Minibinder variants against the Aerococcus PTS glucose transporter subunit IIABC

The target was the PTS glucose transporter subunit IIABC from Aerococcus.

Target sequence: MFEFLKRKKEEPKKVNVRAFVEGDFVPLEEVSDPVFAQKMLGDGFALEPTDGRVKAPIAGRVNTVFPTKHAIGITTDDGIEVLLHLGFDTVNLEGKPFSSNVKEGDRVEVGDLLSTMDVEMIRQSEEASTTCALVFTNGQDKIANLDYEASGHVQVSDIVCTVTLK

Starting binder sequence: MEAYVEMLIENEESEATKFASRLVKTYLRAAGVEGVEEFNLVESLRDPESREAVKEILKKIFLK

Predicted starting complex, target first:
């Protein structure tokens, strides 16, 4: 009796992070934007989307939707802060590719629609990129380890990484 | 950028402004800046001597 209870309490807490778009896994350090690639905003990963429906990769509360709607901040139930950055160098598109389905204060569950991203509009731009990044902006405080489970094409329901909490 | 800066200044207590402040601090720590715990985003944006430098950081983080 006590032995299995001790083992259960001794196990490190782990949280799955799922794909927020259908697409191809890209290691964060391979993203072209140097701030993200050097992990200056935190560790994480990127996806190259094949579909523009952006779904919540983890449960939490939306703490911000940026004015041009290209970025969404989520605070998880475990206190992890996540930044979803949708595309790069889209500033000249003035937010036109993005249609947010959420606003500040909204509660989201895994798989809830966050945004619709017009991937074709972004690809037609000479300077913009469709690459999307997810970073754990307070990971140094909250995360003991990140284990990546993905290396190729992912569906929204797939686990991309497992976060071990401190 | 000027409209975003004014939104941050006018909404100092909003979750969006608090999150932006934490991101700028995270960036500054990664860049090796000392004294980051005493950084105040809104005060820095109100101060003409620091406003342009902070706007450039915000551009590097958000306006890509």
């Amino acid at each position: 009796m006590f032995e299995f209870l001790k083992r259960k309490k001794e196990e490190p807490k782990k949280v799955n992070v799922r794909a927020f778009v259908e697409g191809d896994f890209v290691p964060l350090e391979e993203v072209s934007d140097p701030v993200f690639a050097q992990k200056m905003l935190g560790d994480g990963f990127a996806l190259e989307p094949t579909d523009g429906r952006v779904k919540a990769p983890i449960a939490g509360r939306v703490n911000t939707v940026f004015p041009t709607k290209h970025a969404i901040g989520i605070t998880t139930d475990d206190g992890i802060e996540v930044l979803l950055h949708l595309g790069f160098d889209t500033v000249n598109l003035e937010g036109k590719p993005f249609s947010s389905n959420v606003k500040e204060g909204d509660r989201v569950e895994v798989g809830d629609l966050l945004s619709t991203m017009d991937v074709e509009m972004i690809r037609q731009s000479e300077e913009a990129s469709t690459t999307c990044a997810l970073v754990f902006t307070n990971g140094q405080d909250k995360i003991a380890n990140l284990d990546y489970e993905a290396s190729g094409h992912v569906q929204v329901s797939d686990i991309v990484c497992t976060v071990t909490l401190k | 950028m000027e409209a975003y800066v004014e939104m941050l200044i006018e909404n100092e207590e909003s979750e969006a402004t608090k999150f932006a402040s934490r991101l700028v601090k995270t960036y500054l720590r990664a860049a090796g800046v000392e004294g980051v715990e005493e950084f105040n985003l809104v005060e820095s944006l109100r101060d003409p001597e620091s406003r342009e430098a902070v706007k450039e950081i915000l551009k590097k983080i958000f306006l890509k």

All structures and effects on binding were computed rather than measured, and are at best informed guesses.

1. The mutation I61->S, in helix 4 of the starting binder, decreased predicted affinity. The isoleucine had rested against target L41, and the serine variant could not be placed reliably on the target. A small polar side chain was probably a poor partner for that leucine. The starting design was retained.

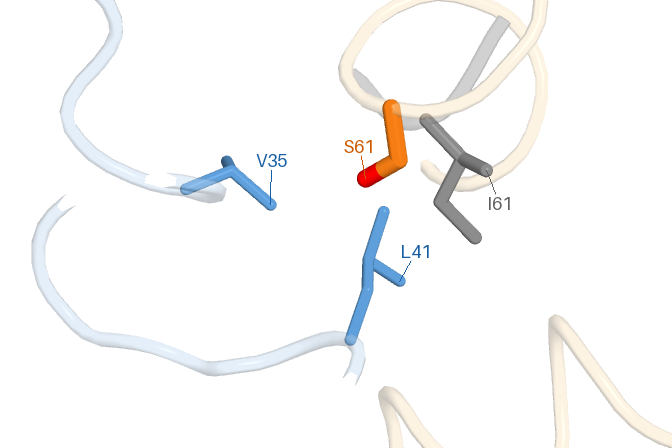
Binder mutation I61->S beside target V35 and L41, with the old side chain in gray, the new one in orange and target residues in blue. Here and below, any dashes link polar atoms that lie close in one sampled model; the text goes by what most predictions agree on, which may be fewer bonds.

2. With A31->I in helix 2, computed binding stayed about the same. The alanine had only grazed target M40, whereas the larger isoleucine packed against it. This extra nonpolar contact brought no evident benefit, and the mutation was not kept.

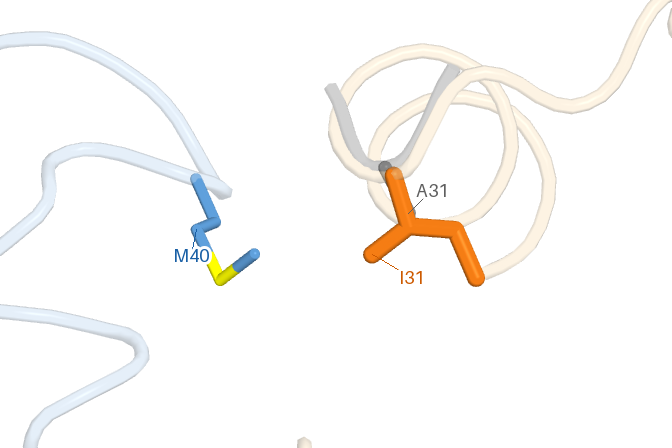
Binder mutation A31->I beside target M40.

3. Y4->F, A30->E and K64->H together had a strongly negative predicted effect. Binder Y4 had contacted target F66 and P67, A30 had touched target M40, and the C-terminal K64 had formed a salt bridge with target D33. The variant gave no dependable model of the complex. Placing a charge beside methionine or weakening the salt bridge could each have been costly, but the mutations were not separated, and all were dropped.

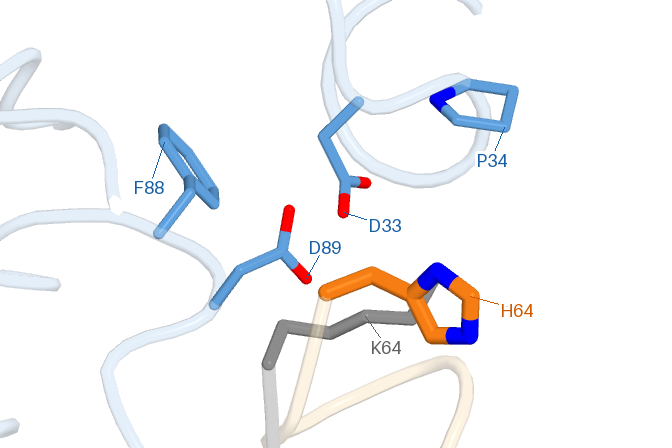
Binder mutation K64->H with target D33, P34, F88 and D89.

4. E15->S, in helix 2, left predicted affinity essentially unchanged. The glutamate had hardly reached target N63, while the serine lay against it and hydrogen-bonded to its backbone. Elsewhere, binder F19 gained contact with target E81, and binder K64 lost a backbone hydrogen bond to target T90. These changes may have offset one another, and the starting design stayed in place.

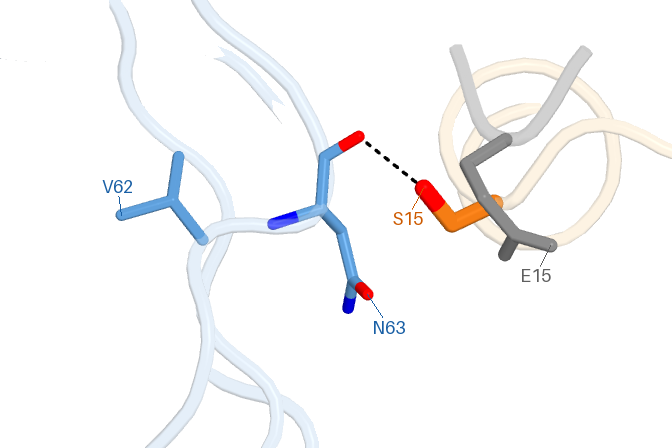
Binder mutation E15->S near target V62 and N63.

5. Computed binding went down sharply with L23->F, F62->Y and L63->F. Binder L23 had contacted target T137, F62 had met target F66, and L63 had touched target V91. All three replacements added bulk, so crowding was a plausible cause, although the variant's position was too uncertain to identify any clash. None was carried forward.

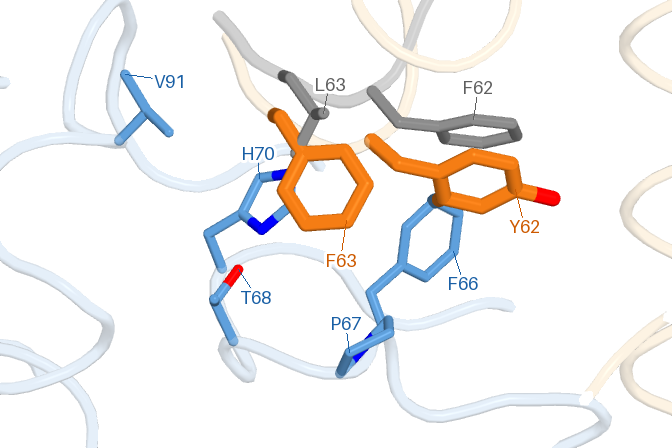
Binder mutations F62->Y and L63->F with target F66, H70 and V91.

6. The pair R22->K and K64->H was expected to hurt binding. Both original residues had made salt bridges, R22 with target E81 and K64 with target D33. Lysine keeps the charge of arginine but has less reach, and histidine is shorter still and mostly neutral. Either pairing might therefore have suffered, though no reliable complex was available to confirm this. The pair was discarded.

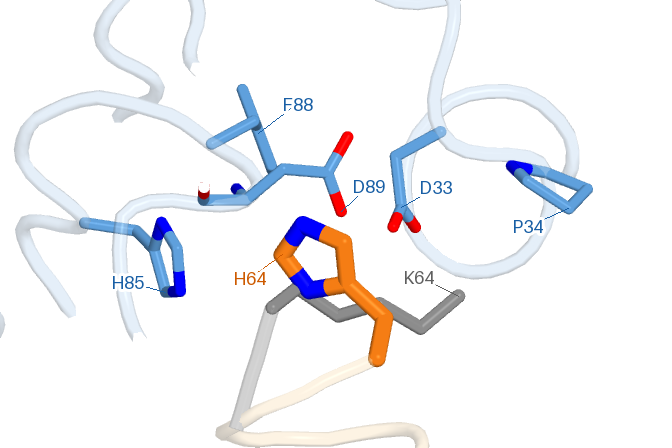
Binder mutation K64->H near target D33, H85 and D89, with the variant superimposed on the earlier design's pose.

7. A30->L, in helix 2, greatly decreased predicted affinity. The alanine's methyl group had sat against target M40, and with leucine the binder no longer had a well-defined position. Because the replacement was also nonpolar, the result suggested a shortage of room at this site. Alanine was retained.

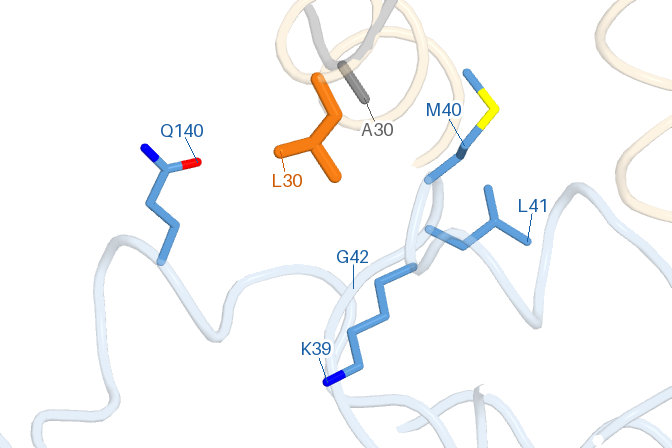
Binder mutation A30->L with target K39, M40, L41 and Q140.

8. The predicted effect of A30->I was negative, though less so than that of leucine. Again, a defined contact with target M40 gave way to an uncertain complex. Branching the side chain closer to the backbone did not rescue it, which supported a preference for a small residue here. The starting sequence remained the best design so far.

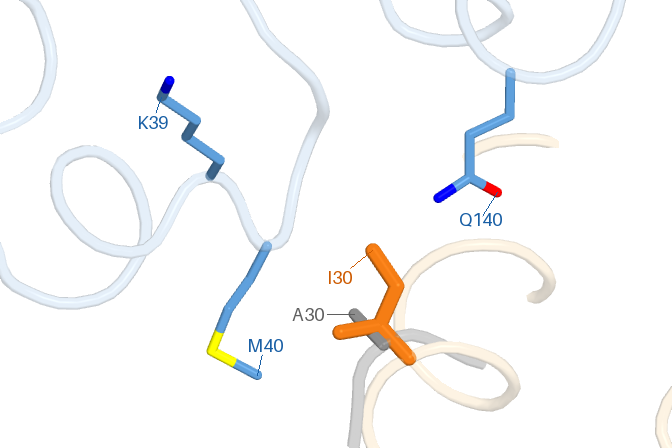
Binder mutation A30->I with target K39, M40 and Q140.

9. A16->H, in helix 2, greatly increased predicted affinity. The alanine had made only glancing contact with target N63, T64 and E104. Histidine hydrogen-bonded to target T64 and packed against both T64 and F66, so its ring apparently filled unused space while supplying a polar partner for the threonine. Binder E15, L23 and K64 also gained contacts with target E104, L83 and F36, respectively, while binder Y4 lost target F66. This variant became the best design so far.

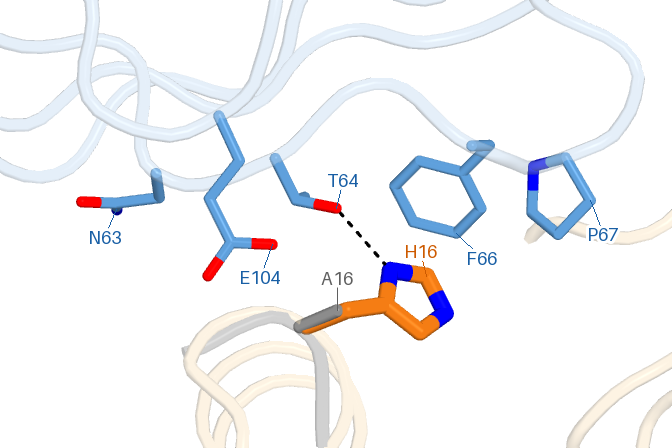
Binder mutation A16->H with target N63, T64, F66 and E104.

10. When H16->T and L23->M were applied to that design, computed binding went down steeply. H16 had engaged target T64 and F66, and L23 had lain against target L83 and T137; the new contacts could not be established. Threonine was probably too short to stand in for histidine, but the longer, more flexible methionine may also have contributed. Neither was kept.

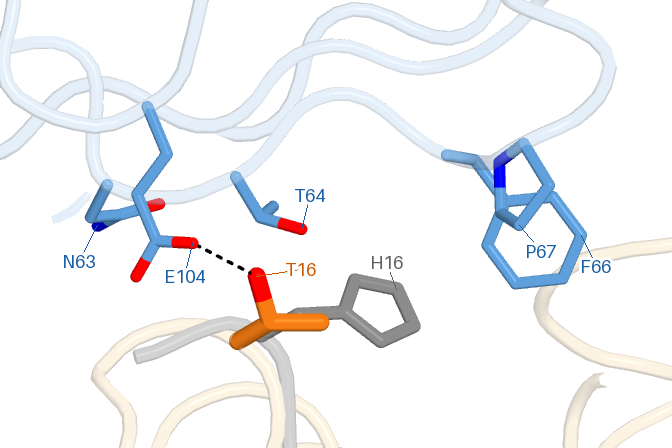
Binder mutation H16->T with target N63, T64, F66 and E104.

11. The combination of A20->V and F62->L had a positive predicted effect. A20, in helix 2, had lacked a consistent partner, whereas valine reached target F66. In helix 4, L62 preserved the contact with target F66 and the backbone hydrogen bond to target H70, and added target L83. Binder K64 lost its contact with target F36. The two aliphatic side chains seemed to fit this hydrophobic patch better, although their shares of the gain were unresolved. Both were carried forward alongside H16.

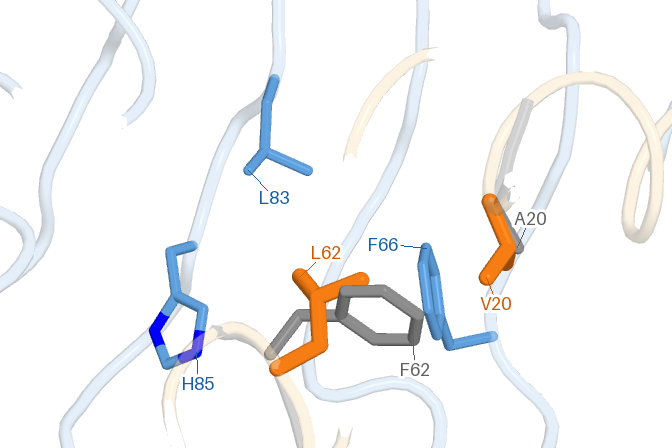
Binder mutations F62->L and A20->V with target F66, L83 and H85.

12. Predicted affinity decreased with E15->I and L62->R. I15 kept the contact with target E104 and added target N63. R62 gave up the leucine's packing against target F66 and L83, instead touching target H85 and forming salt bridges with target D33 and D89. Meanwhile, binder K64 lost its own salt bridge and backbone hydrogen bond to those aspartates. The arginine may thus have sacrificed hydrophobic contact merely to take over a neighbour's partners, though it was not tested alone. Both mutations were dropped.

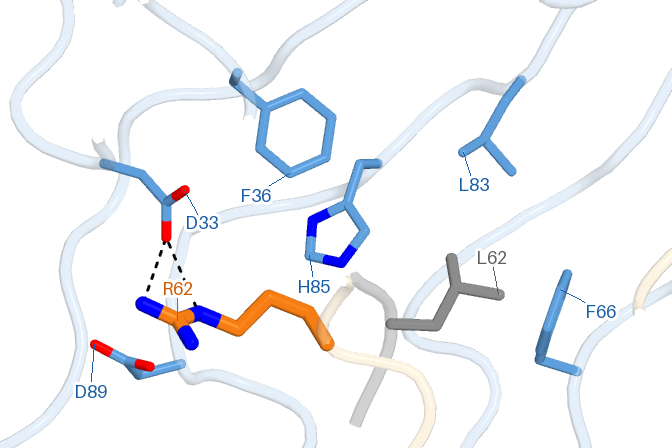
Binder mutation L62->R with target D33, F66, L83, H85 and D89.

13. T26->I, in helix 2, was expected to make little difference to binding. Threonine had touched target L41 and hydrogen-bonded to the backbone of target T137, while isoleucine packed against both without the bond. The exchange of polar for nonpolar contact appeared roughly even, and the round 11 variant remained the best design so far.

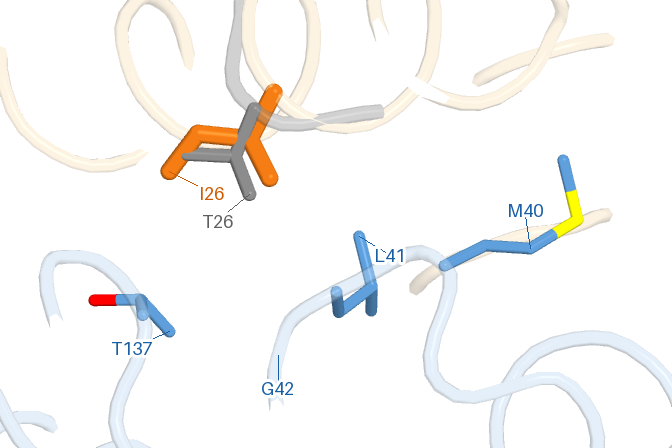
Binder mutation T26->I with target L41 and T137.

14. H16->Y, F19->Y and K64->N caused a large decrease in predicted affinity. H16 had hydrogen-bonded to target T64, F19 had nestled among target N63, T64, F66, G73 and L83, and K64 had paired with target D33. No trustworthy arrangement emerged for the variant. An oversized ring at 16, a hydroxyl in the close surroundings of 19 and the missing charge at 64 were all possible causes. The set was rejected.

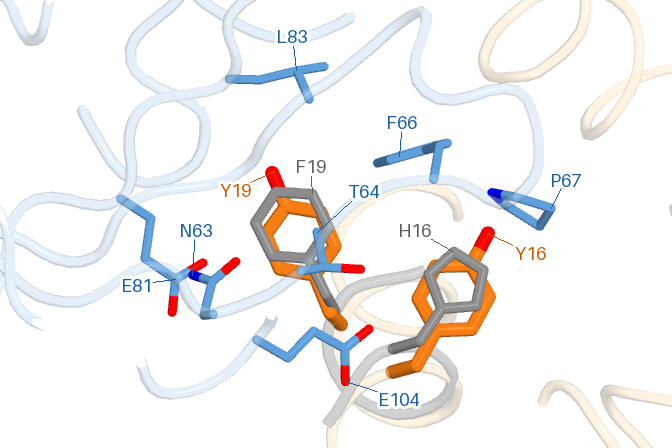
Binder mutations F19->Y and H16->Y with target N63, T64, F66 and L83.

15. Together, L23->Y and K64->Q were expected to hurt binding severely. L23 had contacted target T137, and K64 had made a salt bridge with target D33 and a backbone hydrogen bond with target D89. Tyrosine may have been too bulky, and neutral glutamine cannot form a salt bridge, but the modelled complex was too uncertain to distinguish these explanations. Neither mutation was adopted.

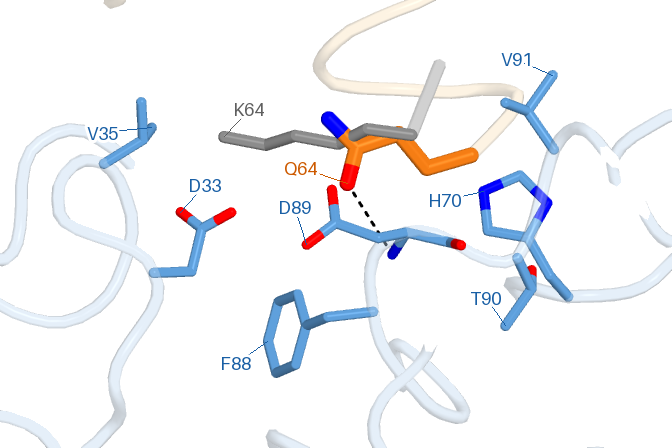
Binder mutation K64->Q with target D33, D89 and T90.

16. Computed binding went up with E15->P, L23->V and T26->N, all in helix 2. P15 touched target N63 as well as E104, and V23 touched target L41 as well as T137. N26 preserved the threonine's contacts and added a hydrogen bond to the backbone of target L41. Elsewhere, binder L63 and K64 gained target F66 and F36, respectively, while binder F19 lost target N63. A compact valine and an amide able to bridge two backbone sites may have seated the helix better, but no single mutation could be credited. All three entered the best design so far.

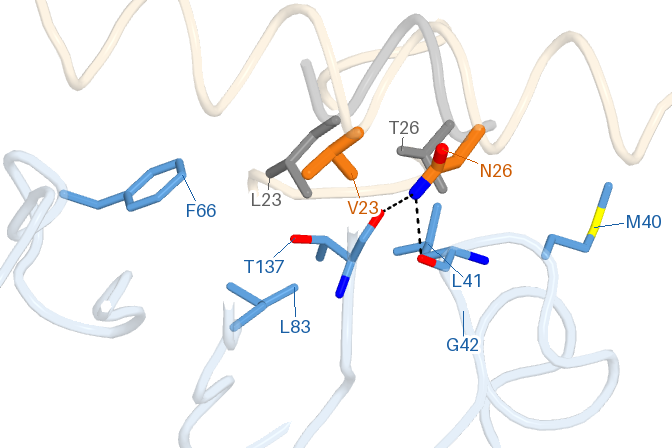
Binder mutations T26->N and L23->V with target L41, L83 and T137.

17. The predicted effect of K18->Q with I61->T was neutral. Neither residue at binder position 18 made lasting contact with the target. I61 had met target V35 and L41, whereas threonine kept only L41, and binder K60 also lost target V35. Unlike the serine of round 1, threonine has a methyl branch, which perhaps preserved enough packing, although the surrounding design also differed. The mutations were not carried forward.

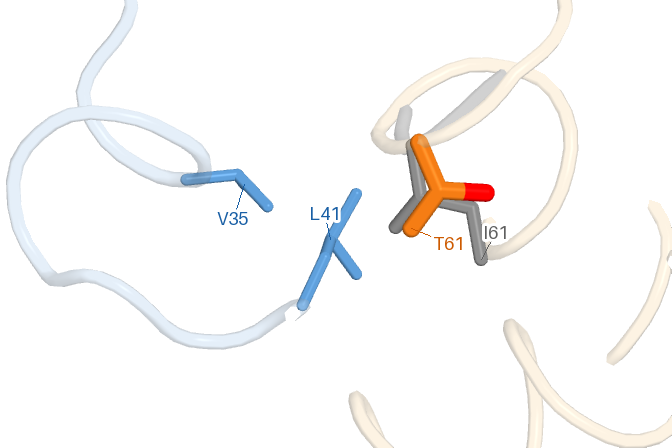
Binder mutation I61->T beside target V35 and L41.

18. With L62->K and L63->N, computed binding went down by a wide margin. K62 retained the backbone hydrogen bond to target H70 but lost the side-chain contacts with target F66 and L83. Binder residue 63 shifted from target F66 to V91, and binder K60 and K64 lost target V35 and F36, respectively. Stripping nonpolar cover from the patch around target F66 was a likely cause, and both leucines were retained.

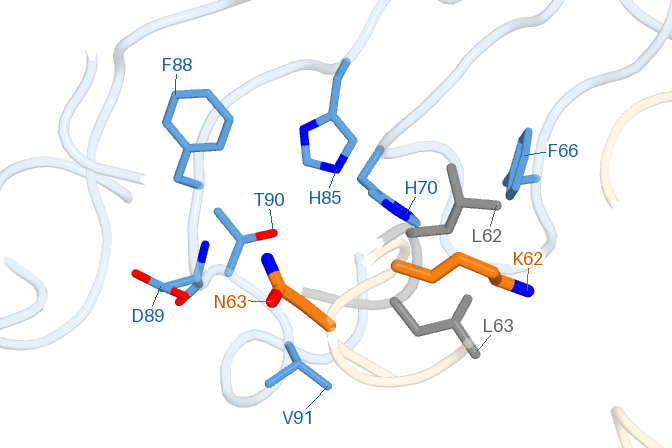
Binder mutations L62->K and L63->N with target F66, H70 and V91.

19. The reversion P15->E left predicted affinity about where it had been. Proline had contacted target N63 and E104, and glutamate touched only N63. Proline therefore seemed dispensable, which pointed to L23->V, T26->N or both as the source of the gain in round 16. The design was left unchanged.

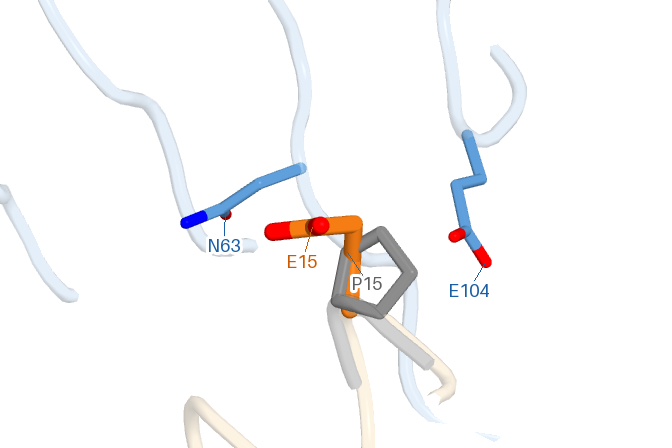
Binder mutation P15->E beside target N63 and E104.

The best design overall was the round 16 variant, whose predicted binding ranked far above that of the start. It carried E15->P, A16->H, A20->V, L23->V, T26->N and F62->L, and its interface was modelled with confidence.

Final binder sequence: MEAYVEMLIENEESPHTKFVSRVVKNYLRAAGVEGVEEFNLVESLRDPESREAVKEILKKILLK

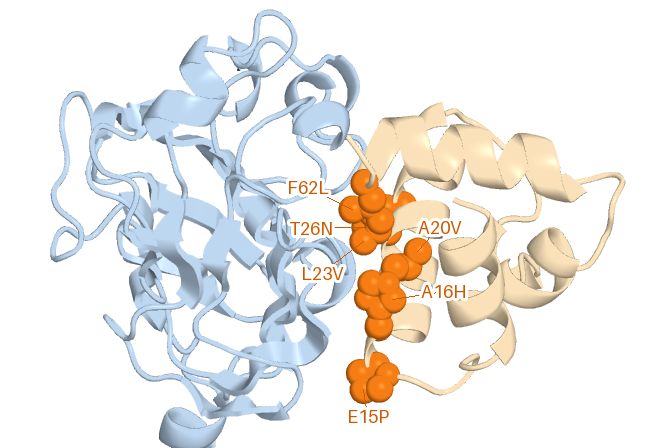
The whole final complex, with the target in pale blue, the binder in pale orange and side chains that differ from the start as orange spheres.

Taken together, the predictions favored a binder that used helix 2, helix 4 and its tail to cover two nonpolar areas of the target. Around target F66 and L83, the preferred binder residues were phenylalanine at 19, valine at 20 and leucines at 62 and 63. Around target V35, M40 and L41, they were a compact aliphatic residue at 23, tyrosine at 27, alanine at 30 and a branched isoleucine or threonine at 61. Position 27 was never varied, so its role rested on contacts alone.

The favored polar contacts bordered these areas. Histidine at binder position 16, hydrogen-bonded to target T64 and lying against target F66, gave the only large predicted gain from a single mutation. Asparagine at 26 bonded to the backbone of target L41 and T137, arginine at 22 paired with target E81 and D141, and lysine at 64 paired with target D33. Binder positions 15, 18 and 31 appeared more tolerant of change.

The predictions argued most directly against larger side chains at binder position 30 and serine at 61. On the weaker evidence of combined mutations, they also disfavored aromatic residues or methionine at 23, charged residues at 62, and the replacement of binder H16, F19, R22, L63 or K64.